Nanobody swaps against a Planctomycetaceae DjlA domain protein

The target is the co-chaperone DjlA N-terminal domain-containing protein from a Planctomycetaceae bacterium.

Target sequence: MDKQQTVDYLVNIYAVIAADGEVERSETRVFEVIAREIGAGFFERKKAIEAYKESQATATLTGRWSEKVRNLEDMLFAAYCSGSLAPDEKEIIVTQARVLGIEKEQLTVIKTEAKQRFDALR

Starting nanobody, numbered sequentially like the target: QVKLEESGGGSVQAGGSLRLSCAASGHTIRKFGVGWFRQVPGKEREGVARIRAYDGTTWYADSVRDRFTISQDNAKNTVYLQMNSLKLEDTAIYYCTLGPWNLSGPGGTDDVWGQGTQVTVSS

Modelled complex:
Amino acid sequence: MDKQQTVDYLVNIYAVIAADGEVERSETRVFEVIAREIGAGFFERKKAIEAYKESQATATLTGRWSEKVRNLEDMLFAAYCSGSLAPDEKEIIVTQARVLGIEKEQLTVIKTEAKQRFDALR
Amino acid sequence: QVKLEESGGGSVQAGGSLRLSCAASGHTIRKFGVGWFRQVPGKEREGVARIRAYDGTTWYADSVRDRFTISQDNAKNTVYLQMNSLKLEDTAIYYCTLGPWNLSGPGGTDDVWGQGTQVTVSS
Repeated sequence: MDKQQTVDYLVNIYAVIAADGEVERSETRVFEVIAREIGAGFFERKKAIEAYKESQATATLTGRWSEKVRNLEDMLFAAYCSGSLAPDEKEIIVTQARVLGIEKEQLTVIKTEAKQRFDALR
Repeated sequence: QVKLEESGGGSVQAGGSLRLSCAASGHTIRKFGVGWFRQVPGKEREGVARIRAYDGTTWYADSVRDRFTISQDNAKNTVYLQMNSLKLEDTAIYYCTLGPWNLSGPGGTDDVWGQGTQVTVSS
């Protein structure tokens, strides 16, 4: 991913963790773990947070299909790490899946894998 | 990053068989449509076969439908193309592809490609 694609990726993660208006320390840690996994530096992380705070919306992803699928999985993983999958978080994720053209059955597979990742931490 | 590693290409006489393998890493294949394209030098790439790895639903190009079989081993994160009754016109570079889950055709927006493996059919 290029720099802008990386920023857009992280906007969607932050949208999930900020869905209820407050970002806790555990959610910040999840955001930073995901950021490191995709190779995002300090500037990409800062730009993503600023972009979300201005728009209050998810970003359109322009990268490869595999990166779009991973983004949804990471969004679901972040939602599980912040507690339960709250209605506001669920709406963000379902809306993003629709924008990407991801079918309900495929989203269920992605959700199961995100849940397995979360359960492995406990 | 998802990576695709193709193997199993080579030379065979017409009427023979080959089995291509595509091992995926970085993602589980059951989240994707995985398939095969081929290209004869100087011609456009064409779709060969595709599988929805979650449930095993398949698509085949008409030129290969009764001769080629796509399959998967989700435990090995691998997709196979069994090519039987090979013809001279099957000579091409075969590419493994991973992309959208839709199966209405060859998968018009495949997003990750392997490096390709040569299949040569001789008379």

All structures and outcomes described here come from a prediction model, not from measurement, and real binding may differ.

1. The first candidate makes the swaps Arg30Asn, Gly99Asp and Asp111Asn in the nanobody. Arg30 in CDR1 rests against target Val109. In CDR3, Gly99 grazes target Trp65, while Asp111 lies against target Arg64 and Trp65 and hydrogen-bonds to the Trp65 backbone. The predicted verdict is a greatly impaired binder, and the starting design stays. The model cannot place the variant reliably. Removing the acid near Arg64 or crowding Trp65 could each be responsible.

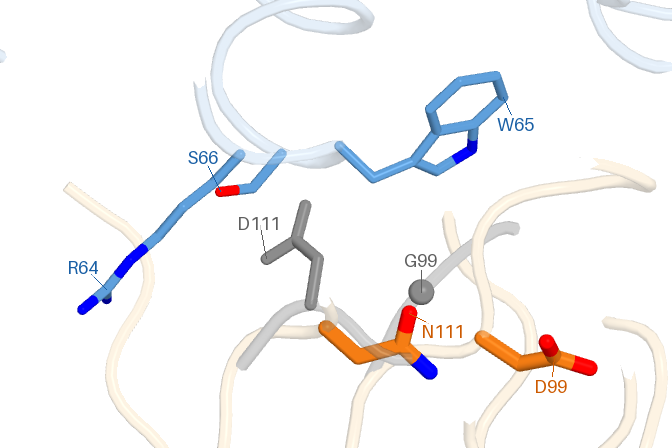
Asp111Asn and Gly99Asp, laid onto the earlier design's pose near target Arg64, Trp65 and Ser66, with old side chains gray, new ones orange and target residues blue. Only one of the repeated predictions is pictured each time, with dashes for its possible hydrogen bonds; some don't hold up in repeat predictions, and the text doesn't count them.

2. Next come Phe32Tyr and Asp111Glu. Phe32 in CDR1 sits against target Trp65, Ser66 and Val69, and Asp111 holds the backbone of the same Trp65. For this pair, predicted binding is far lower, and neither swap is kept. Both are chemically conservative, and with no dependable pose there are no contacts to explain the loss.

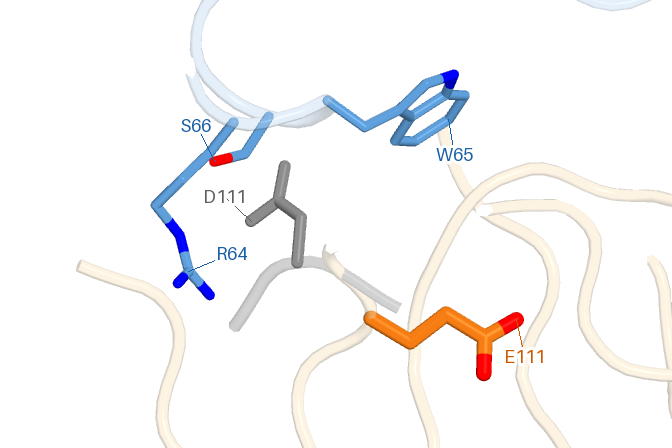
Asp111Glu beside target Arg64, Trp65 and Ser66.

3. This candidate puts His27Leu and Arg30Leu into CDR1. His27 hydrogen-bonds to the backbone of target Ser66 and leans on target Arg70; Arg30 meets target Val109. The swaps reduce predicted affinity and are dropped. Leu30 still reaches Val109, but Leu27 only brushes Ser66, and framework Val2 loses its contact with that serine. Leucine's side chain cannot hydrogen-bond, so the lost polar contact at 27 is a plausible cause.

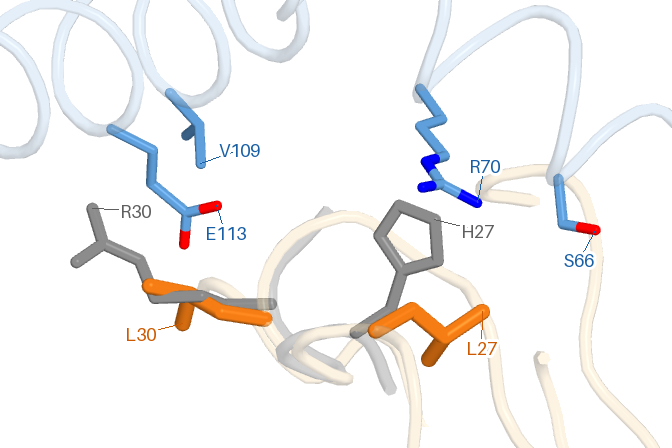
His27Leu and Arg30Leu with target Ser66, Arg70, Val109 and Glu113.

4. Here Lys31Phe is paired with Asp111Glu. Lys31 in CDR1 lies against target Val69, Ile110 and Glu113, forms salt bridges with target Glu73 and Glu113, and bonds through its backbone to target Gln106. Asp111 is at target Arg64 and Trp65. The predicted verdict is a greatly improved binder, which becomes the best design so far. Phe31 nestles among target Val69, Glu73, Val109, Ile110 and Glu113, and its backbone now bonds to Trp65. Glu111 keeps the aspartate's contacts and adds hydrogen bonds to the side chain and backbone of target Ser66. Binder Arg30 picks up a salt bridge to Glu113, and Tyr54 and Trp101 gain contact with target Gln106 and Trp65 respectively, although His27 and Thr28 lose hydrogen bonds. The largely hydrophobic pocket probably suits a ring better than a charge. Glu111 did not rescue candidate 2, but its share here is not isolated.

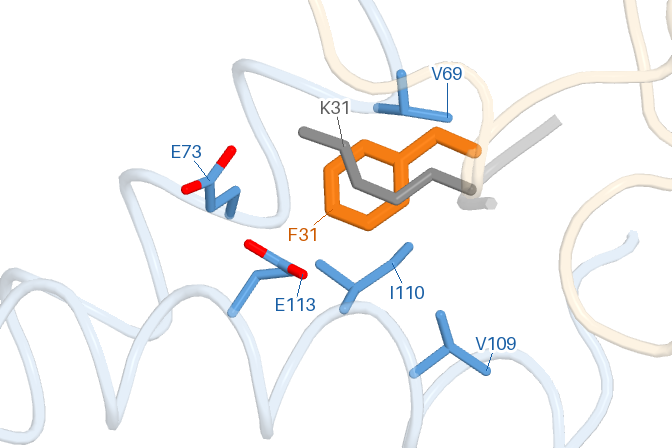
Lys31Phe among target Val69, Glu73, Val109, Ile110 and Glu113.

5. Arg30Thr and Pro100Asn are tried on this new base. Arg30 touches target Val109 and pairs with target Glu113, and Pro100 in CDR3 rests on target Trp65. Predicted binding is lower, so both are set aside. Thr30 and Asn100 keep the contacts with Val109 and Trp65, but the salt bridge goes and binder Trp101 leaves target Ile110. A new bond from binder His27 to target Glu73 does not compensate. The unreplaced charge or a looser loop without proline may be the cost.

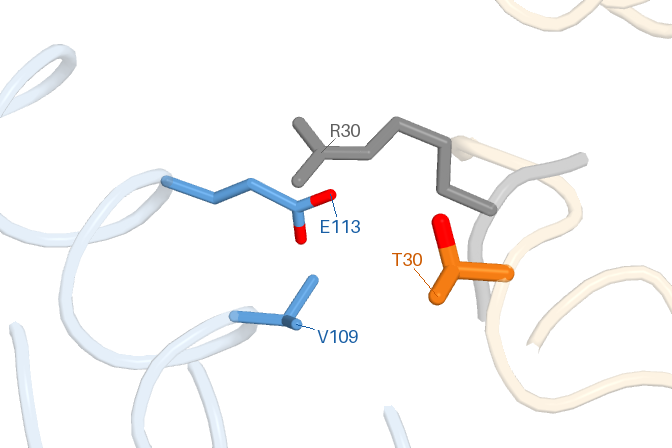
Arg30Thr beside target Val109 and Glu113.

6. The swaps are Gly26Glu and Pro100Met. The backbone of Gly26 in CDR1 hydrogen-bonds to target Arg70, and Pro100 lies against target Trp65. The pair sharply reduces predicted affinity and is not kept. Glu26 makes no lasting contact with the target, while Met100 still meets Trp65. The lost Arg70 bond may matter, as may exchanging a rigid ring for a flexible chain.

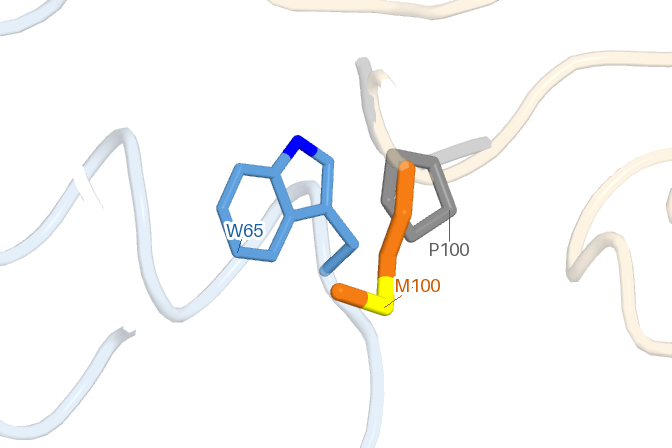
Pro100Met beside target Trp65.

7. This candidate combines Phe31Tyr, Gly99Asp and Val112Thr. Phe31 fills the pocket around target Val69 and Ile110, while in CDR3 Gly99 and Val112 lightly touch target Trp65 and Arg64 respectively. The predicted verdict is a much weaker binder, and candidate 4 stands. No trustworthy pose emerges. A hydroxyl may fit the pocket poorly, but Gly99Asp also featured in the losing candidate 1.

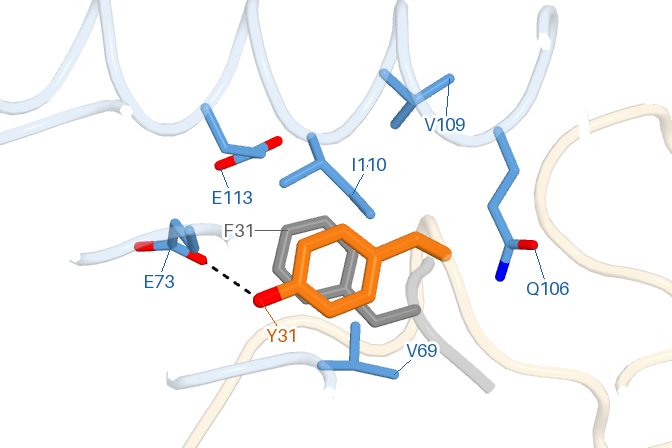
Phe31Tyr among target Val69, Glu73, Gln106, Val109, Ile110 and Glu113.

8. Arg30Phe comes with Tyr54His. Arg30 contacts target Val109 and Glu113. Tyr54 in CDR2 hydrogen-bonds to target Glu105 and Gln106 and lies along Gln106 and Val109. Predicted binding is far lower, and the swaps are discarded. The model settles on no clear arrangement, so the cause is uncertain, but phenylalanine cannot form the salt bridge and histidine may be too short for tyrosine's hydrogen bonds.

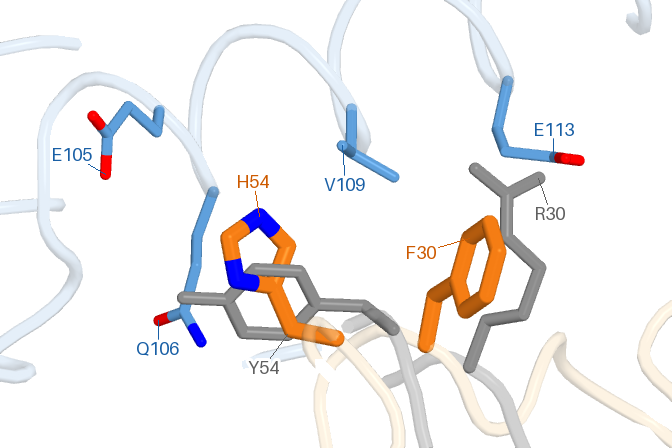
Tyr54His and Arg30Phe with target Glu105, Gln106, Val109 and Glu113.

9. Phe31Leu, Phe32Leu and Tyr54Ser are made together. Phe31 occupies the pocket, Phe32 rests against target Trp65 and Ser66, and Tyr54 covers target Gln106 and Val109. These swaps greatly reduce predicted affinity and are not kept. The complex cannot be modelled with confidence. Replacing all these rings with smaller side chains probably removes too much contact surface.

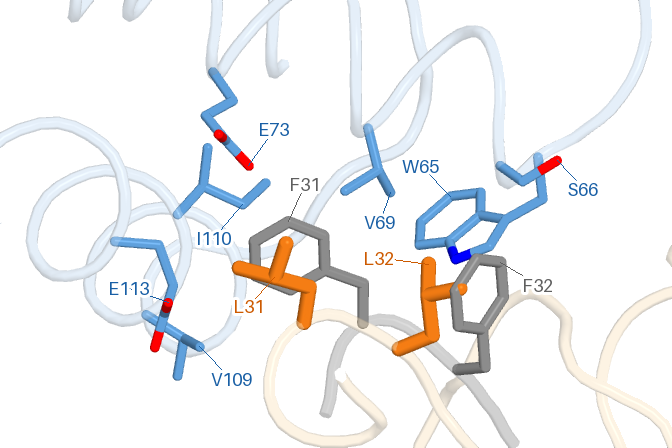
Phe31Leu and Phe32Leu with target Trp65, Ser66, Val69, Glu73, Val109, Ile110 and Glu113.

10. Phe31Leu is now paired with Tyr54His. Phe31 spans the pocket out to target Glu73 and Glu113, and Tyr54 bonds to target Glu105 and Gln106. The predicted verdict is a greatly impaired binder, leaving candidate 4 in place. Leu31 keeps target Val69, Val109 and Ile110 but misses both pocket glutamates, and its backbone bond moves from target Trp65 to Gln106. His54 retains only Val109. Binder Gly26 and Trp101 lose target Arg70 and Trp65 respectively, though Arg52 gains a salt bridge to Glu105. The smaller side chains seem to seat the loops differently, suggesting that hydrophobicity alone is not enough at 31.

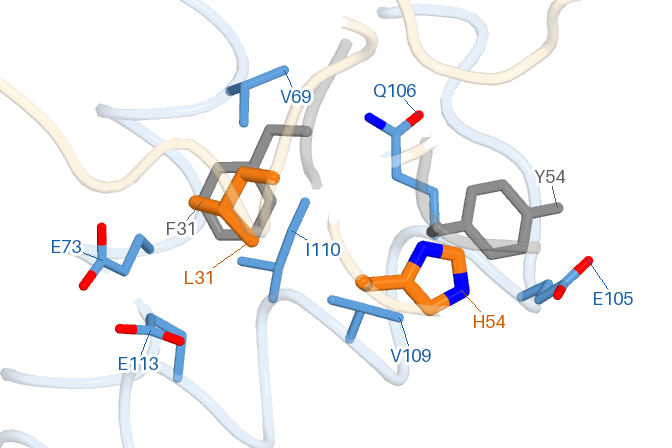
Phe31Leu and Tyr54His with target Val69, Glu73, Glu105, Gln106, Val109, Ile110 and Glu113.

11. The swaps are Thr28Lys and Arg30Val in CDR1 and Thr109Glu in CDR3. Binder Thr28 and Thr109 have no persistent target contact, while Arg30 touches target Val109 and pairs with target Glu113. Predicted binding is higher, and all three swaps enter the best design so far. Lys28 takes over the salt bridge to Glu113, Val30 sits against Val109 and Glu113, and binder His27 regains its bond to the target Ser66 backbone. Binder Glu109 stays clear of the target. Moving the positive charge to 28 may be what lets position 30 do without arginine, since the earlier swaps there offered no replacement.

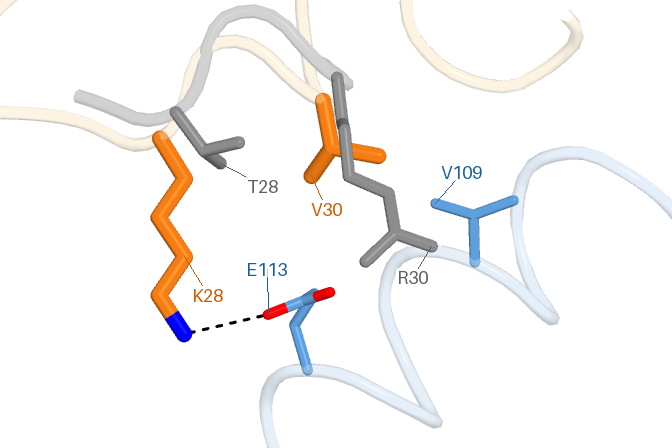
Arg30Val and Thr28Lys beside target Val109 and Glu113.

12. Pro100Phe and Glu111Gln both alter CDR3. Pro100 rests on target Trp65, and Glu111 lies by target Arg64 while hydrogen-bonding to target Trp65 and Ser66. They strongly reduce predicted affinity and are dropped. No reliable pose is found. Neutral glutamine may accept those hydrogen bonds less well than a carboxylate, and phenylalanine gives up proline's hold on the loop's shape.

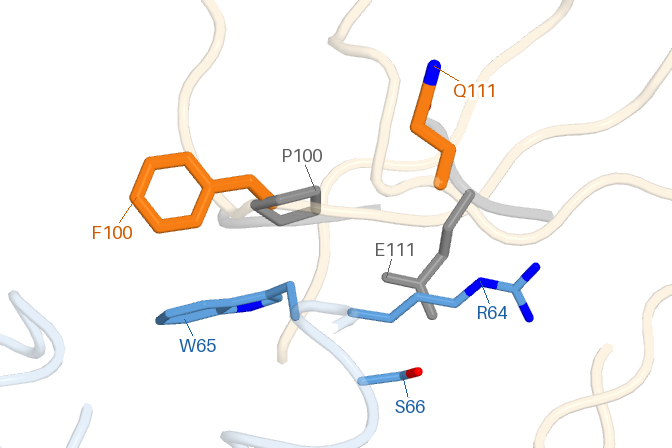
Glu111Gln and Pro100Phe with target Arg64, Trp65 and Ser66.

13. This candidate carries Lys28Arg and Gly99Asp. Lys28 pairs with target Glu113, and Gly99 skims target Trp65. The predicted verdict is a severely impaired binder, and candidate 11 stands. The variant's placement is uncertain. Arginine preserves the charge, so suspicion falls on Asp99, which has accompanied a large loss each time, though never alone.

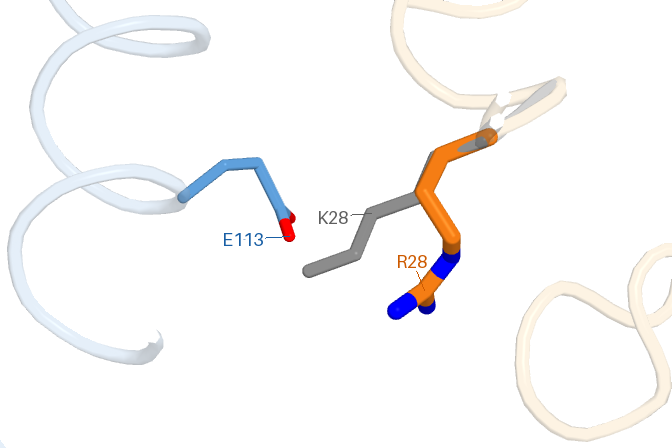
Lys28Arg, laid onto the earlier design's pose beside target Glu113.

14. Phe31Tyr and Phe32Ile change neighbouring CDR1 rings. Phe31 sits in the pocket at target Val69 and Ile110, and Phe32 lies against target Trp65 and Ser66. Predicted binding is far lower, so neither is kept. There is no dependable structure to inspect. The pocket may again resist a hydroxyl, or branched isoleucine may substitute poorly for a flat ring beside Trp65.

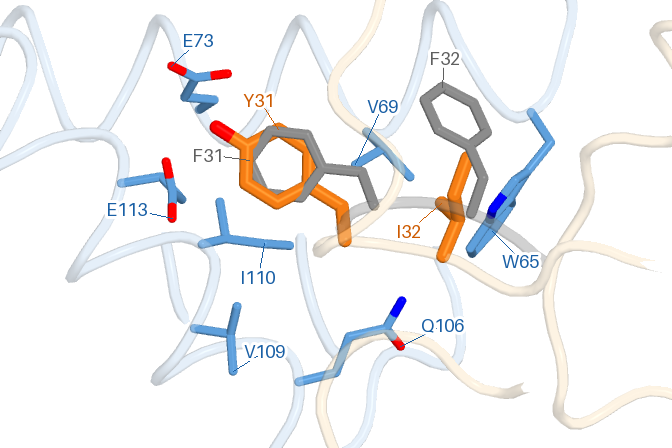
Phe31Tyr and Phe32Ile with target Trp65, Val69, Glu73, Gln106, Val109, Ile110 and Glu113.

15. Phe32Tyr is tried with Ser104Thr. Phe32 contacts target Trp65 and Ser66, while Ser104 in CDR3 has no stable target contact. The swaps enhance predicted affinity, and both join the best design so far. Tyr32 keeps those contacts and also reaches target Val69, and binder His27 trades Ser66 for a hydrogen bond to target Glu73. Thr104 remains off the interface, so tyrosine's extra reach is the likelier cause. The same swap was part of the loss in candidate 2, so its value may depend on neighbours such as Phe31.

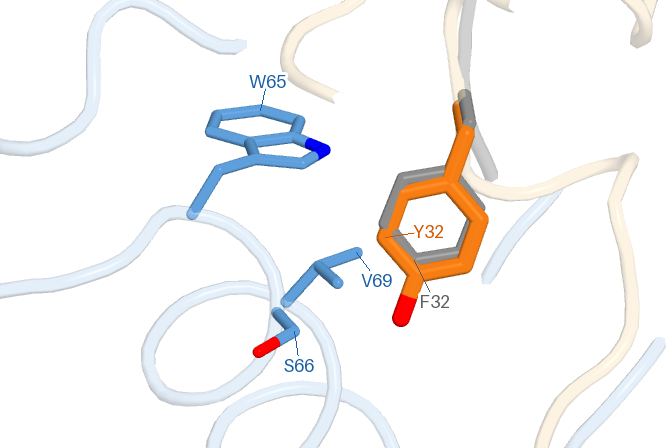
Phe32Tyr against target Trp65, Ser66 and Val69.

16. Gly26Asp, Ala53Gly and Gly108Ser place a swap in each CDR. Gly26 bonds through its backbone to target Arg70, and the other two make no lasting target contact. The predicted verdict is a roughly equivalent binder, and the swaps are not adopted. Asp26 keeps the backbone bond, while Gly53 and Ser108 stay away from the target, which fits the unchanged result. Glycine is evidently not required at 26, so the loss in candidate 6 may owe more to Met100.

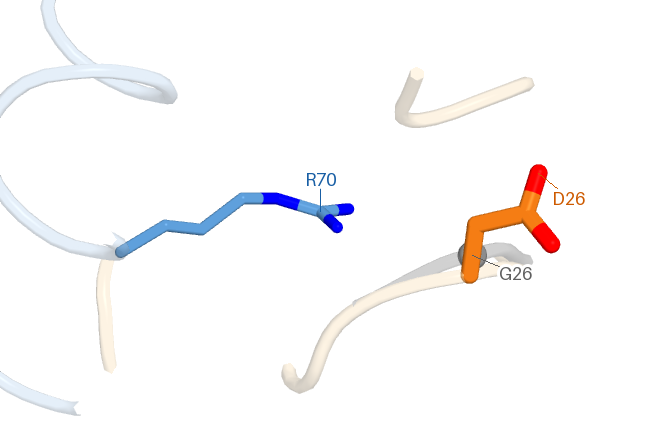
Gly26Asp beside target Arg70.

17. The swaps are Tyr32Phe, Gly99Ile and Pro100Leu. Tyr32 contacts target Trp65, Ser66 and Val69, Gly99 grazes Trp65, and Pro100 rests on it. Predicted binding is much lower, and candidate 15 stands. The model gives no credible pose. Phe32 served in earlier best designs, so the CDR3 swaps are the stronger suspects: the loop may need glycine and proline to fit against Trp65.

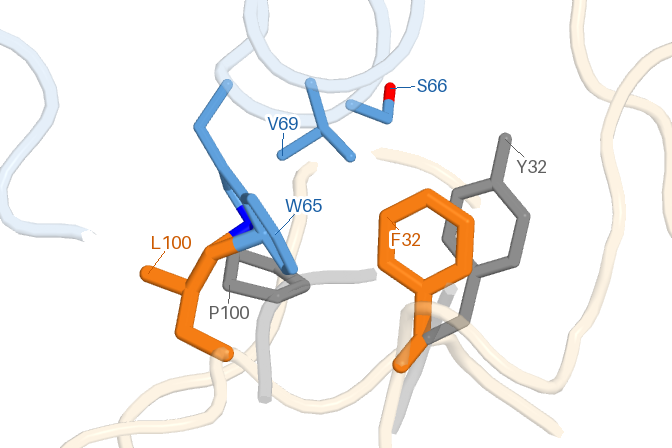
Tyr32Phe and Pro100Leu with target Trp65, Ser66 and Val69.

18. This candidate has Tyr32Ser and Gly99Gln. Tyr32 covers target Trp65, Ser66 and Val69, and Gly99 sits at the edge of Trp65. The swaps greatly reduce predicted affinity and are discarded. Ser32 and Gln99 only brush Trp65. Binder Gly26 and His27 let go of target Arg70, and His27 loses its bond to target Glu73, which now pairs with binder Lys28. Serine probably leaves a gap that lets CDR1 shift, and glutamine adds no useful contact.

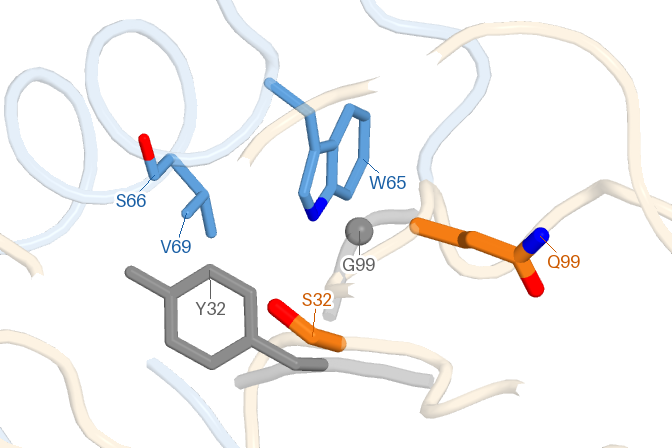
Tyr32Ser and Gly99Gln with target Trp65, Ser66 and Val69.

The best design overall is candidate 15, which carries Thr28Lys, Arg30Val, Lys31Phe, Phe32Tyr, Ser104Thr, Thr109Glu and Asp111Glu. It is predicted to bind far better than the starting nanobody, with a confidently modelled interface.

Final sequence: QVKLEESGGGSVQAGGSLRLSCAASGHKIVFYGVGWFRQVPGKEREGVARIRAYDGTTWYADSVRDRFTISQDNAKNTVYLQMNSLKLEDTAIYYCTLGPWNLTGPGGEDEVWGQGTQVTVSS

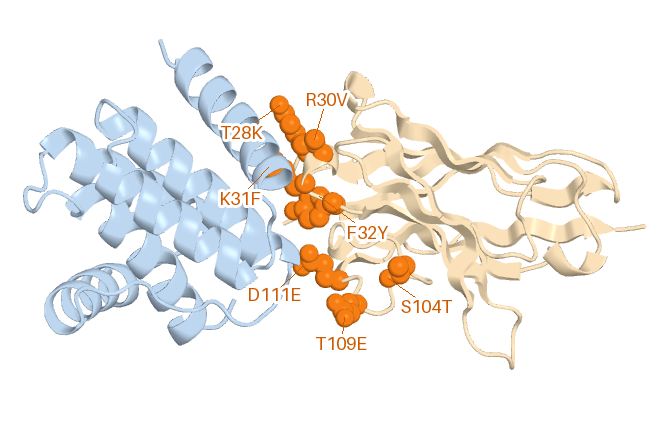
The whole final complex, with the target pale blue, the binder pale orange and the side chains that differ from the start shown as orange spheres.

The predictions favor an aromatic core against the target's helical stretches at Trp65 to Glu73 and Glu105 to Glu113. Binder position 31 does best with phenylalanine, set among target Val69, Glu73, Ile110 and Glu113. With that in place, position 32 favors tyrosine against target Trp65, Ser66 and Val69. Tyr54 covers target Gln106 and Val109, and Trp101, which was never varied, spans target Trp65, Gln106 and Ile110.

Around this core, the predictions favor a positive charge for target Glu113, best supplied by Lys28 with a compact valine at 30. They also favor glutamate at 111 to hydrogen-bond with target Ser66, and a polar His27 by target Arg70 and Glu73, with the backbone at 26 bonding to Arg70. Binder positions 53 and 108 appear to tolerate small changes.

The swaps to avoid are any replacement of Gly99 or Pro100, leucine or tyrosine at 31, a non-aromatic residue at 32, a smaller side chain at 54 and a neutral amide at 111. Every candidate carrying one of these is predicted to bind worse, but all were tried alongside other swaps, so each warning remains an inference.